# Fitting a nanobody to an acyl carrier protein

The site on this alphaproteobacterial acyl carrier protein posed a mixed chemical problem. Acidic loops and short helices lay beside a patch of aromatic and aliphatic side chains, so a binder had to accommodate both carboxylates that hold on to water and surfaces that readily shed it. The structures and binding outcomes below were all predicted, with no affinity measurements behind them.

Target sequence: MLGKISEIIVDVLDLDDLSPESITRETTADDVEGWDSLQHVRILTSIERSFGFRFASDEIAELRDVGELVDRVATKIA

Starting nanobody (VHH): QVQLVESGGGLVQAGGSLRLSCAASRRIFERSVMAWFRQAPGKEREFVAKISRVTGRTTYGDSVKGRFTISRDNAEYLVYLQMDSLKPEDTAVYYCAASEALFVGYSESDFAYWGQGTQVTVSS

Numbering is sequential along each chain, not an antibody scheme. Every substitution was made in the binder and compared with the parent, meaning the best design up to that point.

## Leu102Tyr

Leu102, in CDR3, packed against target Thr28, Trp35, His40, Leu63, Arg64, Asp65 and Leu69, while its backbone hydrogen-bonded to those of Ala29, Leu63 and Arg64. Leu102Tyr was predicted to disfavor binding strongly. The variant could not be placed reliably on the target, perhaps because a long ring with a polar tip fitted this enclosed spot badly.

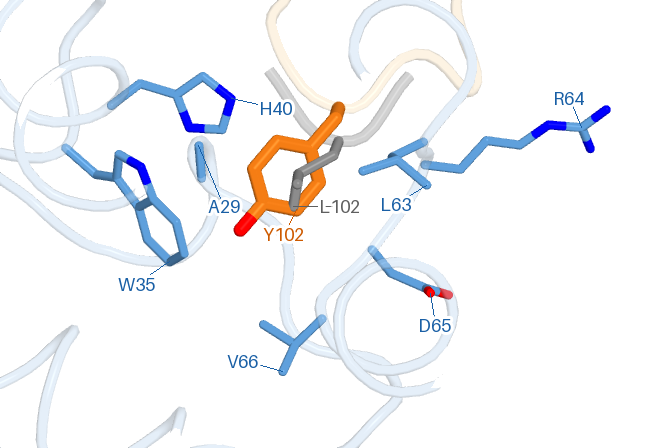
Leu102Tyr near target Trp35, His40 and Leu63, with the old side chain in gray, the new one in orange and target residues in blue. Dashes in these pictures mark polar contacts in a single prediction; only those that persist from model to model count as bonds in the text.

## Arg31Tyr

Arg31, in CDR1, sat near the similarly charged target Arg64. Given Arg31Tyr, the model expected essentially unaltered binding. The tyrosine made no consistent target contact, suggesting that the repulsion it removed had cost little. The parent kept arginine.

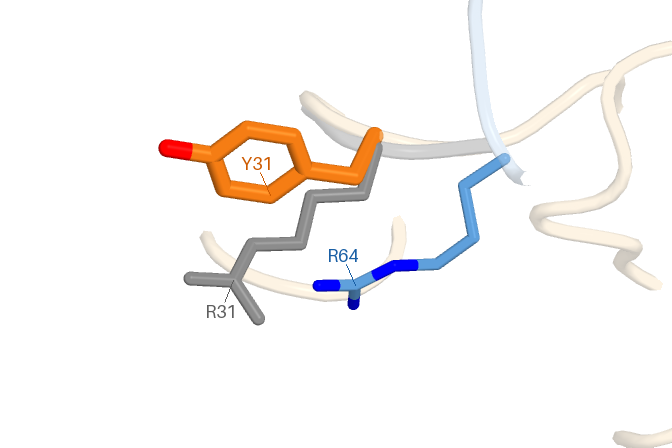
Arg31Tyr beside target Arg64.

## Arg53Gly

Arg53, in CDR2, hydrogen-bonded to the backbone of target Glu26 and formed a salt bridge with Asp65. The predicted effect of Arg53Gly was highly unfavorable. Glycine only grazed target Asp31, and probably suffered from having no side chain to link those two acidic loops.

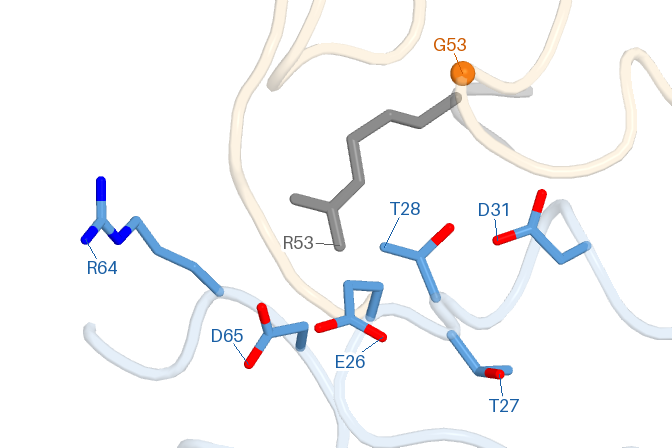
Arg53Gly with target Glu26, Asp31 and Asp65.

## Leu102Glu

Leu102Glu put a carboxylate where leucine had nestled among target Trp35, His40 and Leu63. This variant was likely a far poorer binder than the parent, by the model's estimate. No dependable binding mode emerged. Burying a negative charge in a partly hydrophobic pocket near target Asp65 would plausibly be costly.

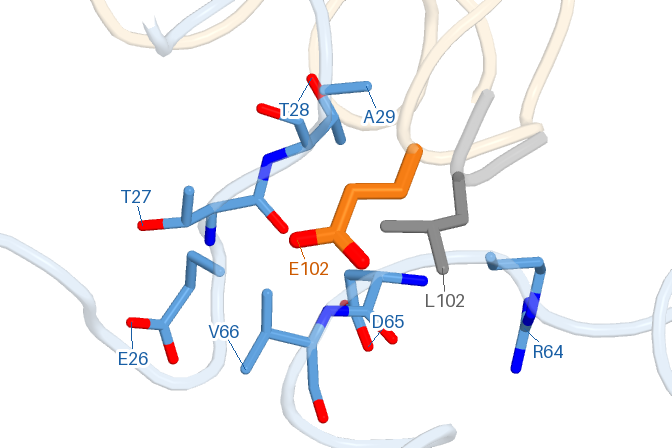
Leu102Glu, overlaid on the parent's pose, near target Ala29, Arg64 and Asp65.

## Val54Thr

Val54, in CDR2, rested against target Glu26 and Asp31 and made a backbone hydrogen bond to Asp31. Val54Thr disfavored binding in the prediction. Threonine kept that bond and added another to Asp31, but lost both packing contacts. Apparently the extra hydrogen bond, which had to compete with water, did not repay the lost nonpolar contact.

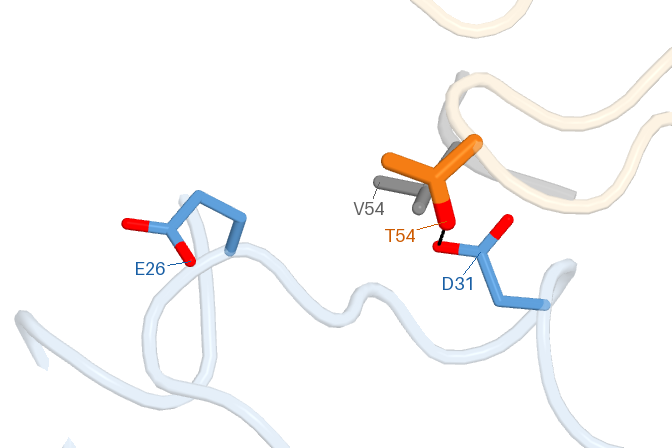
Val54Thr next to target Glu26 and Asp31.

## Leu102Phe

Leu102Phe tried a purely hydrophobic ring in place of the leucine, with its broad packing and backbone bonds to target Ala29, Leu63 and Arg64. The model expected diminished binding, though less severely than with tyrosine or glutamate.

Phenylalanine kept the packing partners and added target Ala29 and Val66, but only the backbone bond to Ala29 survived. Binder Lys50 also stopped packing against target Asp30, and binder Phe103 against target Trp35. The pocket seemed to admit the larger residue only by displacing the loop.

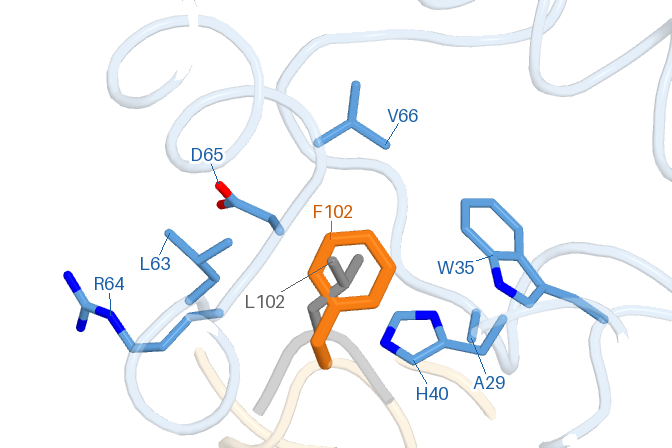
Leu102Phe among target Ala29, Trp35, His40, Leu63 and Val66.

## Arg57Lys

Arg57, in CDR2, lay along target Asp31, Val32 and Glu33 and hydrogen-bonded to the backbone of Asp30. The computed effect of Arg57Lys was very unfavorable. Lysine traded all of those contacts for a salt bridge with Glu33. Charge alone was evidently insufficient here, and arginine's broad, flat guanidinium group probably fitted the surface better.

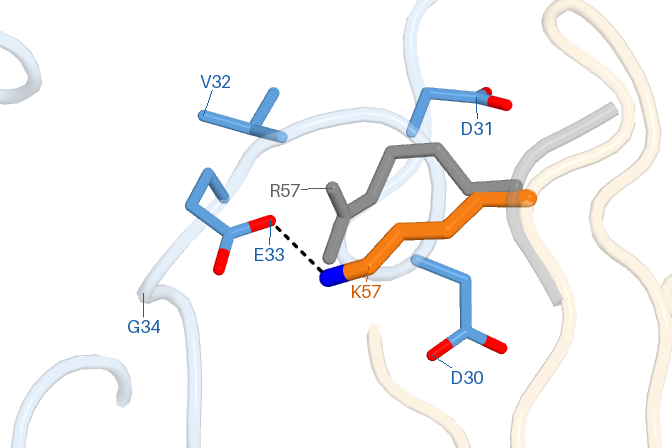
Arg57Lys along target Asp30, Asp31, Val32 and Glu33.

## Ala101Pro

Ala101, in CDR3, only brushed target Thr28, Leu63 and Arg64. Ala101Pro was predicted to give a much poorer binder than the parent, and no convincing complex was found. Such light contacts did not explain the loss, but proline may have distorted the backbone that positioned binder Leu102.

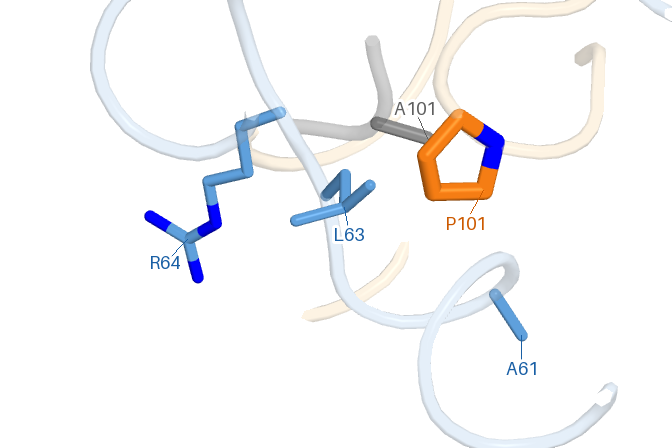
Ala101Pro near target Leu63 and Arg64.

## Arg53Tyr

Arg53Tyr exchanged the arginine spanning target Glu26 and Asp65 for an aromatic residue. The model indicated that this strongly disfavored binding. Like glycine, tyrosine merely skimmed target Asp31, and a new contact between binder Leu102 and target Val66 did not compensate. Bulk seemingly could not stand in for a flexible, positively charged side chain.

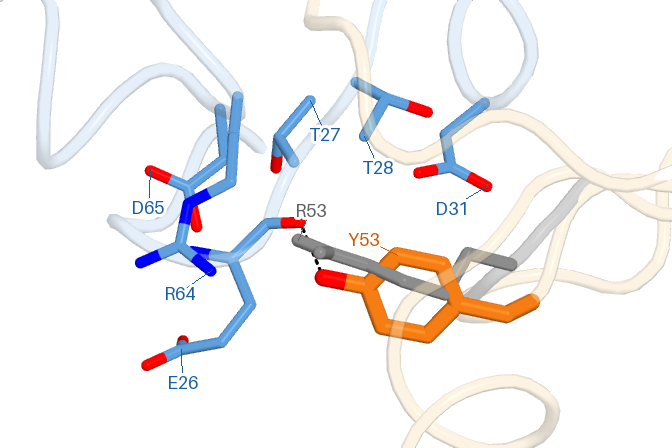
Arg53Tyr with target Glu26, Asp31 and Asp65.

## Ser52Lys

Ser52, in CDR2, sat against target Asp30 and Asp31 and hydrogen-bonded to the latter. Given Ser52Lys, expected binding was greatly diminished. The binder's placement became uncertain. Despite the complementary charge, there was probably too little room for lysine.

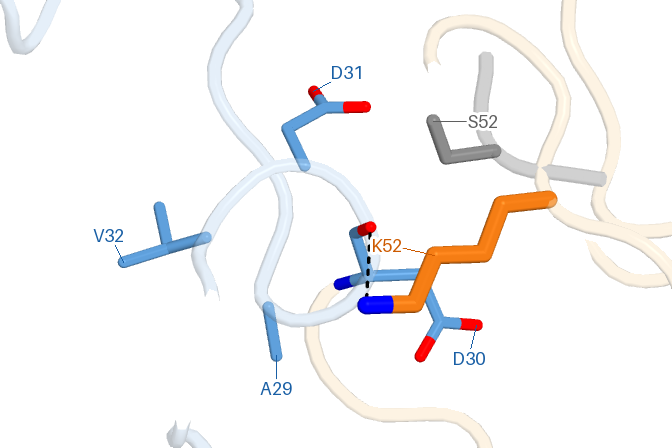
Ser52Lys beside target Asp30 and Asp31.

## Phe103Pro

Phe103, in CDR3, covered target Ala29, Trp35, Asp36, Ser37 and His40. The predicted effect of Phe103Pro was severely unfavorable, with no trustworthy pose. Proline removed the aromatic surface and constrained the backbone beside Leu102, and either change could have contributed.

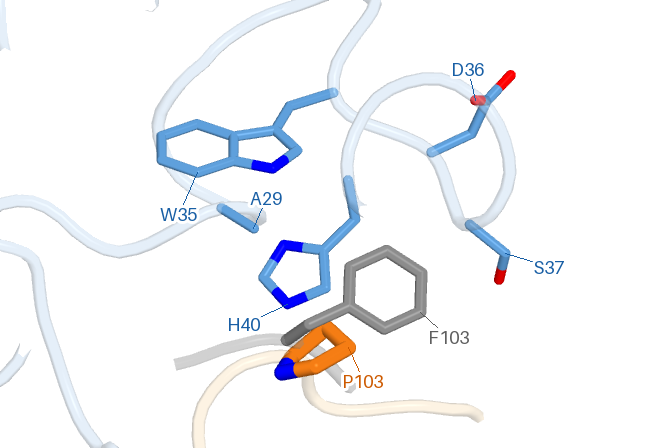
Phe103Pro near target Ala29, Trp35, Ser37 and His40.

## Ser52Asn

Ser52Asn offered a modestly larger polar group where serine met target Asp30 and Asp31. The model judged it likely a far poorer binder than the parent. Again no reliable pose appeared. Since asparagine can also donate hydrogen bonds, size looked like the problem shared with lysine.

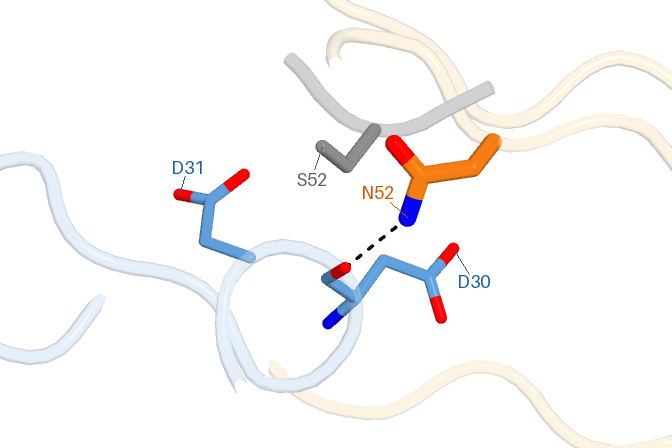
Ser52Asn beside target Asp30 and Asp31.

## Phe103Asn

Phe103Asn put a small amide in place of the ring lying over target Trp35 and its neighbors. It was computed to disfavor binding heavily. Asparagine still touched target Ala29 and His40 but lost Trp35, Asp36 and Ser37. Together with the proline variant, this suggested that the ring's coverage itself mattered.

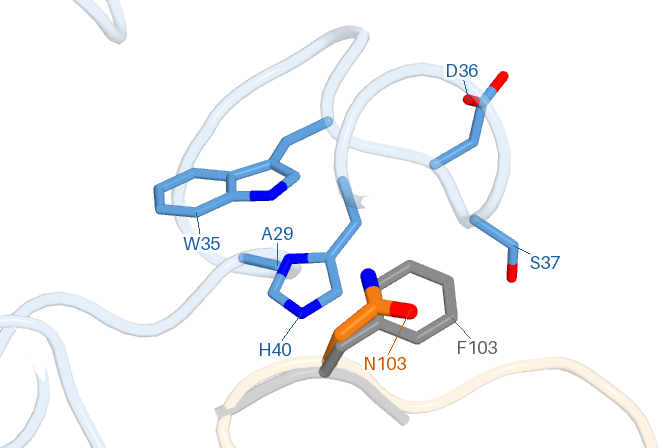
Phe103Asn with target Ala29, Trp35, Asp36, Ser37 and His40.

## Arg53Lys

Arg53Lys changed the basic group that engaged the target's Glu26 backbone and Asp65 carboxylate. The model expected improved binding, and this variant became the parent. Lysine preserved both interactions and also packed against target Glu26 and Thr28. Unlike glycine and tyrosine it kept the charge, and its slimmer tip may have let it lie closer to the surface than arginine.

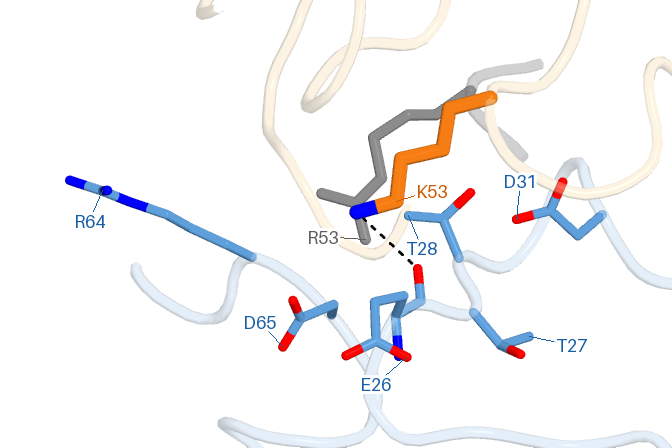
Arg53Lys with target Glu26, Thr28 and Asp65.

## Val33Thr

In the Lys53 parent, CDR1 residue Val33 packed against target Asp30. The predicted effect of Val33Thr was favorable, so it too was carried forward. Threonine made only glancing contact with target Thr28 and Asp30, and binder Lys53 no longer packed against Thr28. The contacts did not explain the gain, although a hydroxyl may be more comfortable than a methyl beside a carboxylate.

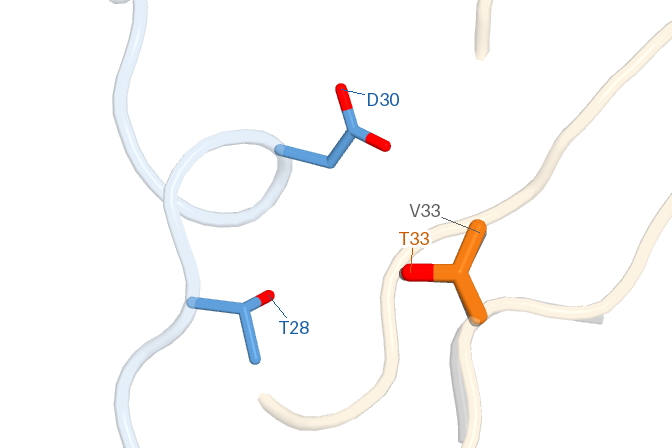
Val33Thr near target Thr28 and Asp30.

## Lys53Tyr

With Thr33 in place, Lys53 packed against target Glu26 and hydrogen-bonded to its backbone, though the Asp65 salt bridge was no longer evident. Lys53Tyr was predicted to bind far more poorly than this parent, and it gave no credible pose. As before, a rigid neutral ring seemed unable to replace a flexible cation at this acidic edge.

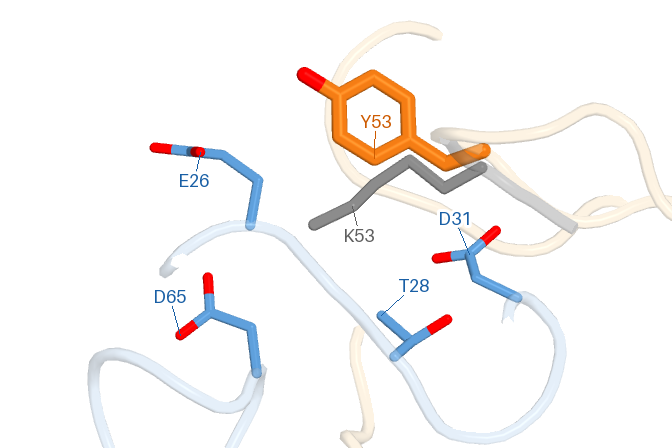
Lys53Tyr near target Glu26, Thr28, Asp31 and Asp65.

## The resulting design

The best design overall carried Arg53Lys and Val33Thr. It was predicted to bind far better than the starting nanobody, with a confidently modelled interface.

Final sequence: QVQLVESGGGLVQAGGSLRLSCAASRRIFERSTMAWFRQAPGKEREFVAKISKVTGRTTYGDSVKGRFTISRDNAEYLVYLQMDSLKPEDTAVYYCAASEALFVGYSESDFAYWGQGTQVTVSS

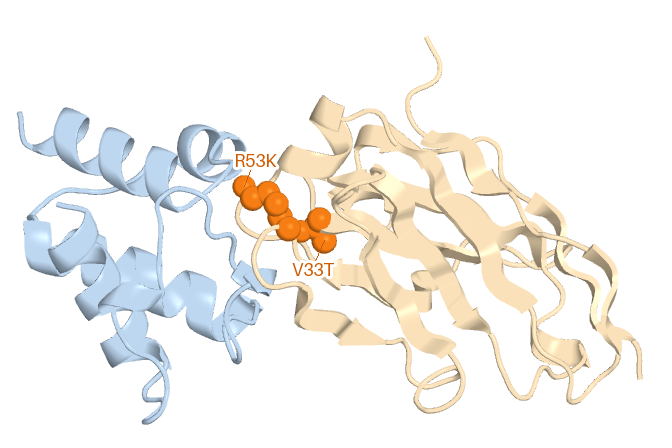
The whole final complex, with the target in pale blue, the binder in pale orange and the Val33Thr and Arg53Lys side chains as orange spheres.

## What this target wants from a binder

In CDR3, the predictions favored leucine at 102, filling the pocket by target Trp35, His40 and Leu63 while keeping its backbone hydrogen bonds, and phenylalanine at 103 covering the adjoining surface. They argued against rings or negative charge at 102, a small polar residue at 103, and proline at 101 or 103.

Along the acidic loops, they favored a small serine at 52, a flexible cation at 53 (lysine over arginine), valine over threonine at 54, arginine over lysine at 57, and threonine over valine at 33. Binder Lys50, Thr55 and Glu100 also engaged target Asp30, Asp31 and Arg64, respectively, but were never varied. The models gave reason to avoid enlarging 52, putting glycine or tyrosine at 53, or giving up close packing for one more hydrogen bond or salt bridge.